# Substitutions in an antibody Fv against an actinomycete oxidase-domain protein

Target, a pyridoxamine 5'-phosphate oxidase N-terminal domain-containing protein from Actinomycetes: MARLTDEVRRLFDDKNFAVLSTVEPDGAPHSTVVWVKRDEDDLLFALPRSRRKTANLYRDPRVSVAIFDPAGPYESVQVQGVAALQDDPDGTLIDELSHEYTGGPYPGFAGPNPEWVIARVTVEKVFSPWPA

Starting Fv: VH: EVQLQQSGPELVKPGASVKISCKTSGYNFDDYFMYWVKQSLGKSLEWIGGNDVETDKKTYKQFFKGKATLTVDKSSSTAYMELRSLTSEDSAVYYCARAESDFILAMLFWGQGTSVTVSS VL: DIVMTQSQKFMSTSVGDRVSVTCKSSQNVYLNLAWYQQKPGQSPKALIYSASTRQSGVPDHFTGSGSGTDFTLTISNVQSADLAEYFCQQYNSAPLTFGGGTKLEIK

Here is the predicted structure of the unmutated complex.
């Protein structure tokens, strides 16, 4: 279990886009751009249950997360860890993230009550450009 | 590269139906919402509805319920819109468009459009 | 339904000028606002999403600004290739709605 330093925490707190990578059935990486919330040293992702990345995590919980500030892209962070999935039937996390990233509620038309899950990533390894 | 390739122009009679295809490539079809948009000659753009491709769940603008039917074929990475009971008011260019992501629902990738002309 | 209003239907300008296209929504749409360019005979092309974020491949002389109900697309150093119609669009709530468009003409 790794601890996040202040610079790493700021990168996740500043509403940058993260790349979440999951493991396909054949072992290949699958990567998409996502929103992220930090909860202490854990990373939270709101994912629709039906998406490929979510199915991958039910099968193989290993994740890699990359994030950077576009204003300084050479100062990027990579995190490796494992995800635990939890149902979020009220969509509390996606709505919170929407307010943080867009300033407003998650648009309700994005599907008739998508079944949201929370992927809580326990961080095991951090690679960053800053001293610890 | 993301590509949305629509079927060709349609000239049809009033009362007929037409089915427009939108074949996609360069991305995982199941990962994104698909929208359909109407543009009548000399007018603005009008949202018809959208499709969650993975679940095939649909949202329609009220006016288009009963006029348009949205479907998908995951095996061919193709979205479809069927317009029924056509009238001259249905003459327009119709576009498919893909959302940016599950998080940003803006229409960032557009098909080339399909012209539908309804004439007697 | 959220009404999107572009008060200027036509704008005429010269190469090298700075022009601003405005868009007002009848309700708060936060940052859920996109701008599209449509050149004659072509499909719409996304320029801006989230009110101010440029889509990949869009020149940096296009700038989006605003939030809530008042939005602006600014085209600095206008080029002849910018001859097009420009539409704003809200994606805050269904039904998704577009502005009436602003046609930019180059002298």

Binder residues carry H: (heavy chain) or L: (light chain) and are numbered sequentially along each chain; unprefixed residues belong to the target. Structures and outcomes were all computed, not measured.

In the starting model, CDR-H1 and CDR-H2 met the target around H30, S50 and R51. CDR-H3 reached V34, W35 and I94, while loops from both chains covered the stretch from T102 to P112. Each variant was built on and compared with the incumbent, the best design up to that point.

## 1. H:D52→E, H:F103→E, L:S93→T, L:A94→T

H:D52 formed a salt bridge with R51, and H:F103 lay against V34, W35 and I94. L:A94 rested on F109, which L:S93 grazed.

The variant was predicted to bind more weakly. H:E52 kept the bridge and L:T94 hydrogen-bonded to the A110 backbone, but H:E103 retained only W35. Lost nonpolar contact may have contributed, though no substitution was isolated.

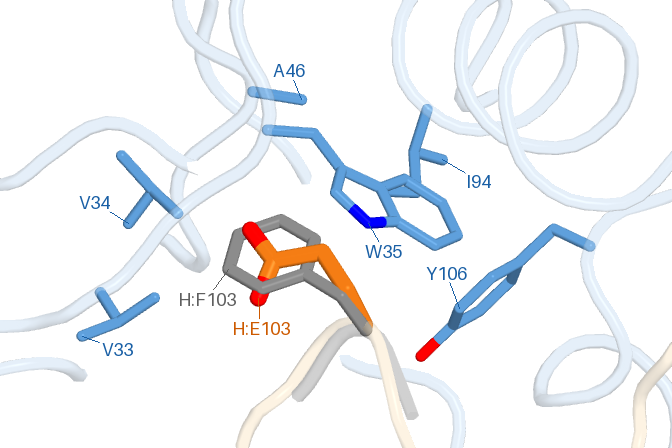
H:F103→E near V34, W35 and I94, with the old side chain gray, the new one orange and target residues blue. Throughout, dashed lines are the polar contacts of just the one model drawn; some don't hold up in repeat predictions, and the text doesn't count them.

## 2. H:F103→L, L:Y30→A, L:L31→F

In CDR-L1, L:Y30 covered G103, G104 and P105, and L:L31 met T102. H:F103 touched V34, W35 and I94.

Much weaker binding was predicted. L:F31 added G103, but H:L103 no longer reached I94 and L:A30 only skimmed its loop. Glycines leave backbone exposed for a flat ring to cover, so removing the tyrosine was a plausible cost.

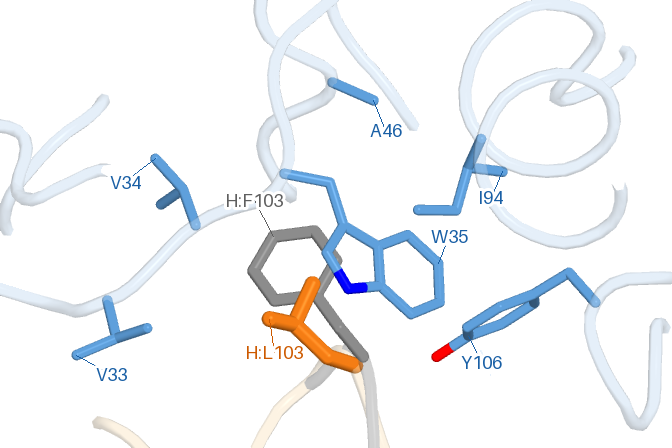
H:F103→L beside V34, W35 and I94.

## 3. H:N28→D, H:F33→I, H:E54→M, H:F103→E

H:N28 brushed H30 and R52, H:F33 lay on A110 and G111, and H:E54 met S50. H:F103 again started against V34, W35 and I94.

This set was predicted to be helpful, and all four substitutions entered the incumbent. H:D28 formed a salt bridge with R52 and a hydrogen bond to H30, while neighbouring H:D31 also engaged R52. H:M54 stayed on S50, H:I33 made only light contact, and H:E103 lost I94. Better charge pairing at R52 may have outweighed the loss of both rings.

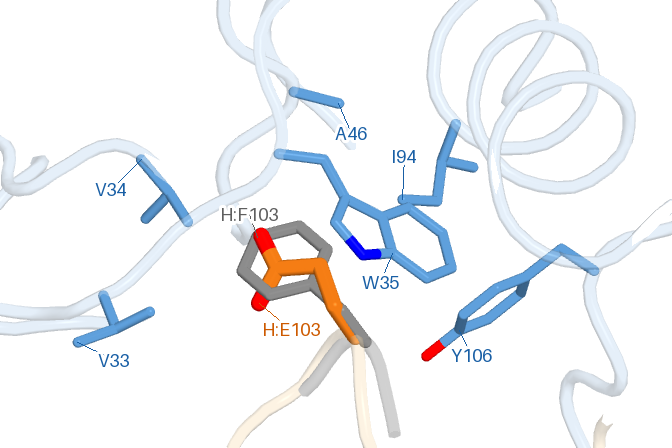
H:F103→E with V34, W35 and I94.

## 4. H:D28→M, H:D102→Y, L:Y30→W

H:D28 paired with R52, and H:D102 in CDR-H3 paired with R51 while touching P48. L:Y30 covered G103 to P105.

The combination was predicted to be harmful. L:W30 preserved the loop contacts and H:Y102 reached W116 and K53, but both salt bridges disappeared and H:D31 loosened from R52. Neutral bulk apparently could not replace carboxylates beside the arginines.

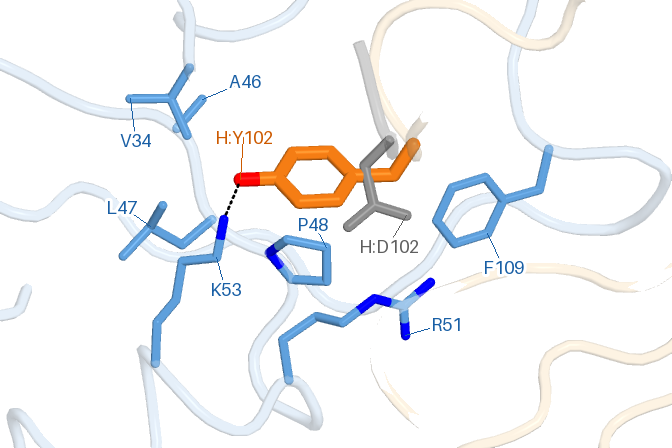
H:D102→Y near P48, R51 and K53.

## 5. H:G50→N, H:D52→S, H:L105→G

H:G50 had no consistent target contact. H:D52 bridged to R51 and touched P112, and H:L105 rested on A110.

Binding was predicted to be far weaker. The complex could not be modelled reliably, so no new contacts could be read. Losing a charge partner, losing the leucine side chain and crowding a glycine position were all possible causes.

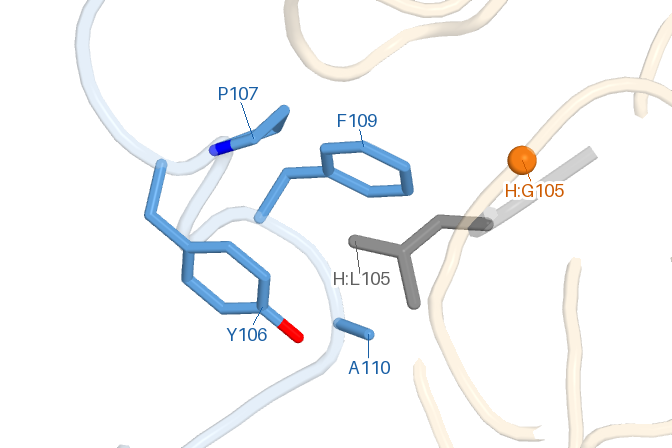
H:L105→G with P107, F109 and A110.

## 6. H:D30→N, H:M54→N, H:E103→Y, L:Y30→Q

H:D30 formed a salt bridge with R52, and H:M54 touched S50. H:E103 met V34 and W35, while L:Y30 spanned G103 to P105.

These changes were predicted to be strongly harmful. H:Y103 reached I94, W116 and the A46 backbone, and H:N54 hydrogen-bonded to the S50 backbone. However, H:N30 lost its bridge, other CDR-H1 contacts with R52 faded, and L:Q30 kept only P105. Those losses probably outweighed the added contact at H:103.

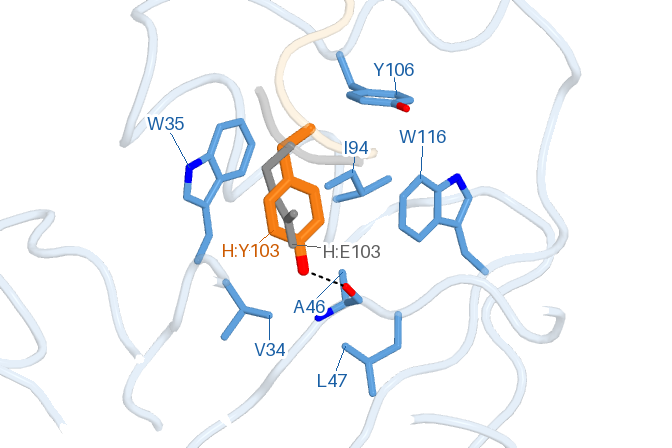
H:E103→Y among V34, W35, A46, I94 and W116.

## 7. H:D52→E, H:L105→G, L:Y30→N, L:N92→K

H:D52 contacted R51 and P112, H:L105 met A110, L:Y30 covered G103 to P105, and L:N92 grazed P107.

The variant was predicted to bind much more weakly. H:E52 kept the salt bridge and L:K92 settled against P107, but L:N30 held only G103, H:G105 made little contact, and H:D31 loosened from the arginines. As in variants 2, 5 and 6, shrinking L:Y30 or H:L105 accompanied a large decline, suggesting that this stretch needed nonpolar cover.

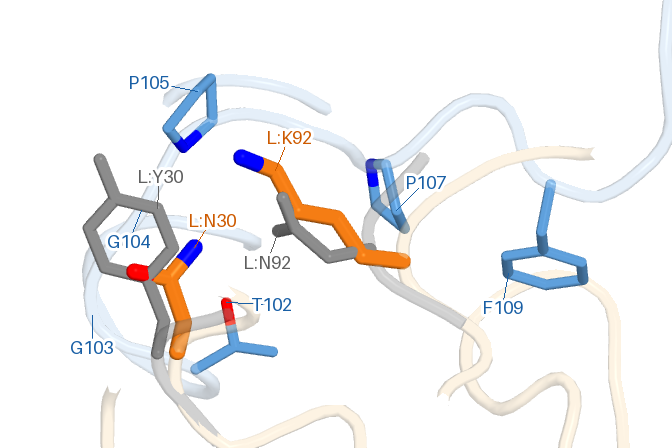
L:Y30→N and L:N92→K beside G103, G104, P105 and P107.

## 8. H:I33→L, H:Y35→F, L:Y49→F, L:L96→P

H:I33 lightly touched R51 and G111, and H:Y35 and L:L96 brushed A110. The framework residue L:Y49 lay against F17.

The set was predicted to be harmless but no real improvement, and the incumbent was retained. H:L33 and H:F35 remained marginal contacts. L:P96 and L:Y91 met F109, whereas L:F49 and H:I104 left F17. Small gains and losses may have cancelled.

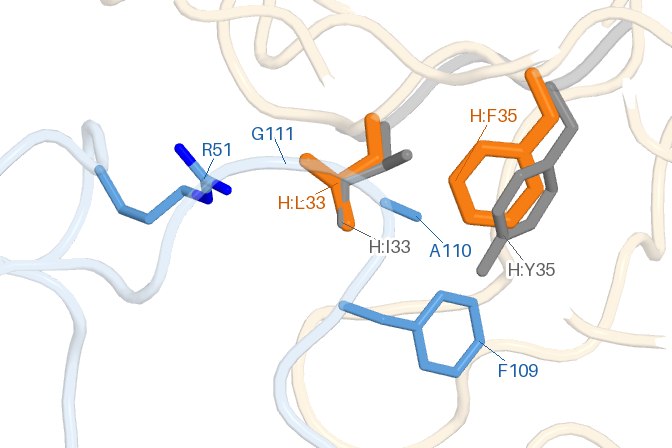
H:I33→L and H:Y35→F near R51, F109, A110 and G111.

## 9. H:T59→L, H:D102→Y, L:N32→S

H:T59 skimmed F109, G111 and P112, and L:N32 skimmed T102 and P107. H:D102 held its salt bridge to R51.

Weaker binding was predicted. H:L59 gained contact with F109 and A110, L:S32 stayed peripheral, and H:Y102 reached A46, K53 and W116. As in variant 4, the tyrosine gave up the R51 bridge, which suggested that charge mattered more than contact area there.

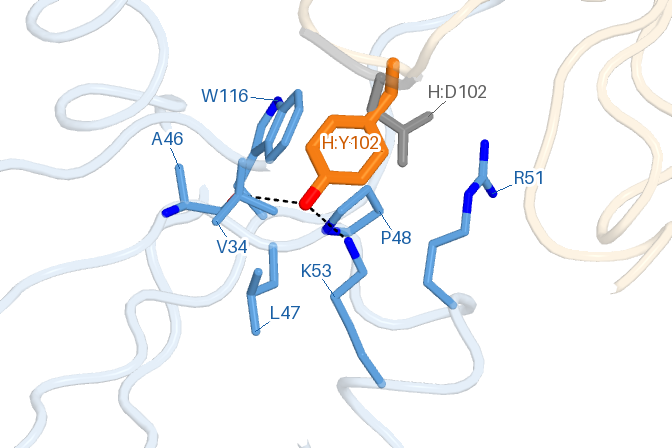
H:D102→Y with A46, P48, R51, K53 and W116.

## 10. H:Y35→A, H:K58→S, L:A94→G

H:Y35 and H:K58 made glancing contacts with A110 and P112, respectively. L:A94 in CDR-L3 rested on F109.

Together the truncations were predicted to be harmful. H:S58 still grazed P112, but H:A35 lost contact, L:G94 drew back from F109, and the backbone hydrogen bond between L:L31 and T102 vanished. Removing side chains may have left the binding loops less well supported.

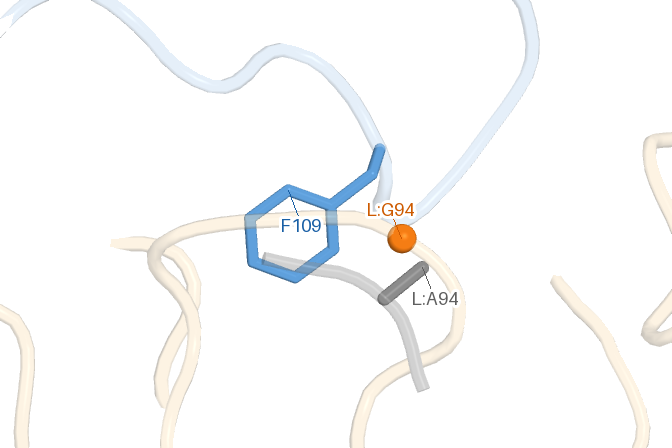
L:A94→G next to F109.

## 11. H:D28→S, H:D31→G, L:Y91→H

H:D28 and H:D31 each hydrogen-bonded to H30 and formed a salt bridge with R52; H:D31 also contacted R51. L:Y91 brushed P107.

The prediction was for far weaker binding. H:S28 only grazed R52, H:G31 kept just its backbone hydrogen bond to R51, and L:H91 still brushed P107. Dismantling the acidic cluster around R52 was the likeliest cause.

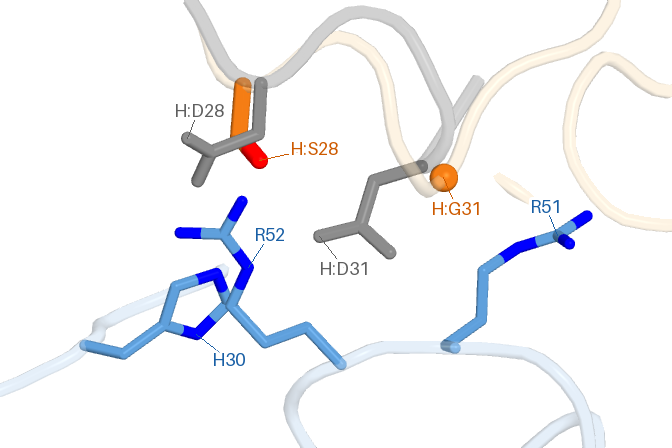
H:D31→G and H:D28→S with H30, R51 and R52.

## 12. H:D31→Q, H:T59→N, H:D102→E, H:I104→F

H:D31 engaged H30, R51 and R52, and H:D102 paired with R51. H:T59 skimmed F109, G111 and P112, and H:I104 touched F17.

This variant was predicted to bind more weakly. H:E102 bridged to both R51 and K53, H:F104 added V33, and H:N59 hydrogen-bonded to the F109 backbone. Yet H:Q31 and H:D30 no longer formed salt bridges with R52, and the hydrogen bonds to H30 were lost. Gains elsewhere apparently did not offset the weakened CDR-H1 network.

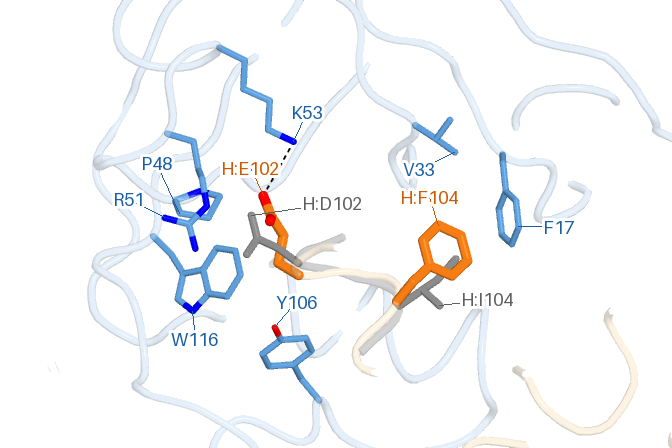
H:D102→E and H:I104→F near F17, V33, R51 and K53.

## 13. L:Y91→D

L:Y91, in CDR-L3, made only slight contact with P107.

The substitution was predicted to be harmful. L:D91 touched P107 just as lightly, so the contacts did not explain the result. The ring may have supported neighbouring loops, a role that the histidine of variant 11 might also have filled poorly.

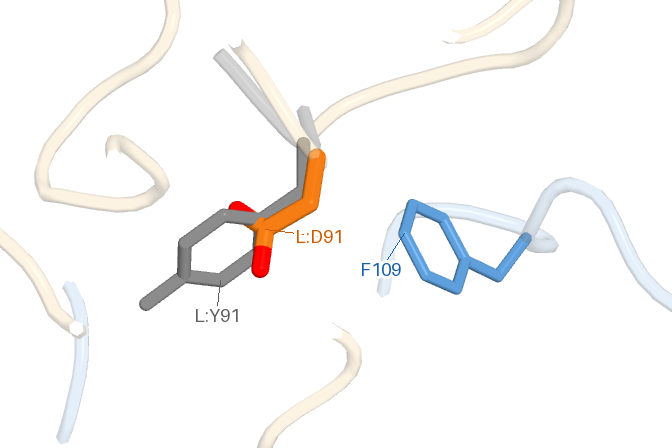
L:Y91→D with F109.

## 14. L:T53→Y, L:A94→F, L:L96→M

L:T53 in CDR-L2 had no stable contact, L:A94 lay against F109, and L:L96 grazed A110.

Tighter binding was predicted, and the three substitutions joined the incumbent. L:F94 spread across G108, A110, G111 and P112, L:Y53 reached F17, and L:M96 had no lasting contact. The hydrogen bonds to H30 and the H:D30 salt bridge were lost. A ring over these small residues plausibly offered more than the threonine or glycine tried earlier, although its effect was not isolated.

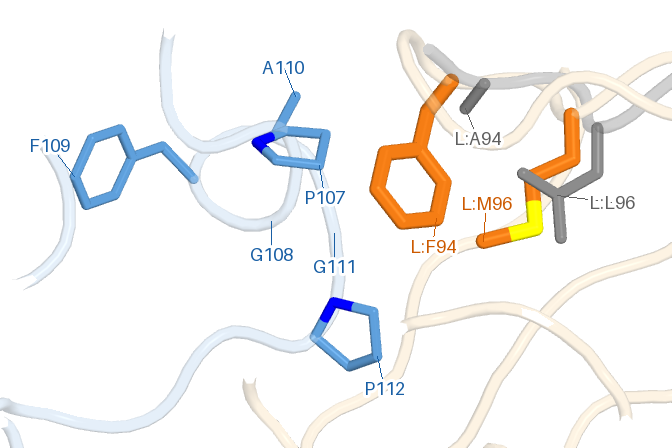
L:A94→F and L:L96→M along P107 to P112.

## 15. L:Y53→N

L:Y53 lay against F17.

Replacing it was predicted to be helpful, and the variant became the incumbent. L:N53 only brushed F17, and H:D52 lost contact with P112, so the contacts did not account for the gain. The tyrosine was evidently dispensable, making it an unlikely source of the improvement in variant 14.

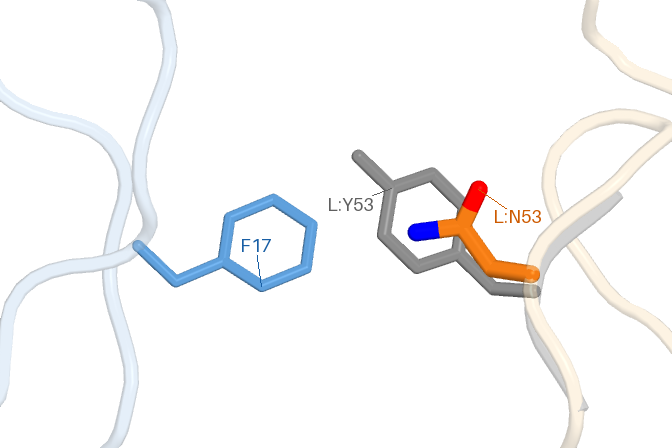
L:Y53→N beside F17.

## The resulting design and the target's preferences

Variant 15 was the best overall: VH: EVQLQQSGPELVKPGASVKISCKTSGYDFDDYIMYWVKQSLGKSLEWIGGNDVMTDKKTYKQFFKGKATLTVDKSSSTAYMELRSLTSEDSAVYYCARAESDEILAMLFWGQGTSVTVSS VL: DIVMTQSQKFMSTSVGDRVSVTCKSSQNVYLNLAWYQQKPGQSPKALIYSASNRQSGVPDHFTGSGSGTDFTLTISNVQSADLAEYFCQQYNSFPMTFGGGTKLEIK

It carried H:N28→D, H:F33→I, H:E54→M, H:F103→E, L:T53→N, L:A94→F and L:L96→M. Its interface was modelled with confidence, and it was predicted to bind far more tightly than the starting Fv.

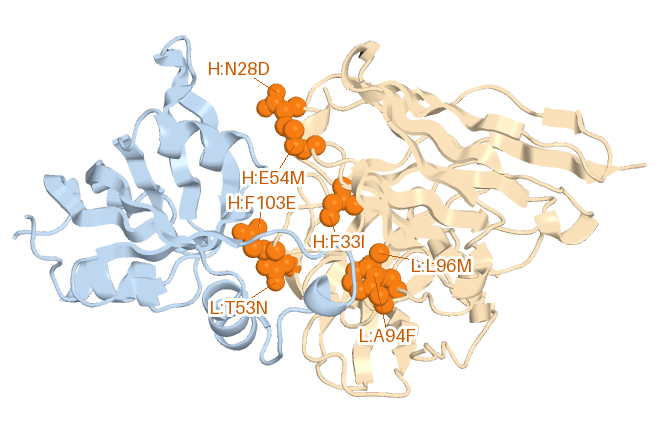
The final complex, with the target pale blue, the binder pale orange and side chains differing from the start as orange spheres.

The predictions favored acidic side chains around the arginines: H:D28 and H:D31 for R52, and H:D52 and H:D102 for R51. Along T102 to P112 they favored nonpolar cover, with rings at L:30 and L:94 over the glycine- and proline-rich surface and leucines at L:31 and H:105. Most of these preferences were inferred from combined substitutions. Single changes supported tyrosine over aspartate at L:91 and asparagine over tyrosine at L:53, while H:103 did not require a ring.

The changes to avoid, by these predictions, were neutralizing the arginines' acidic partners, shrinking L:Y30 or H:L105, and adding bulk at the expense of a salt bridge.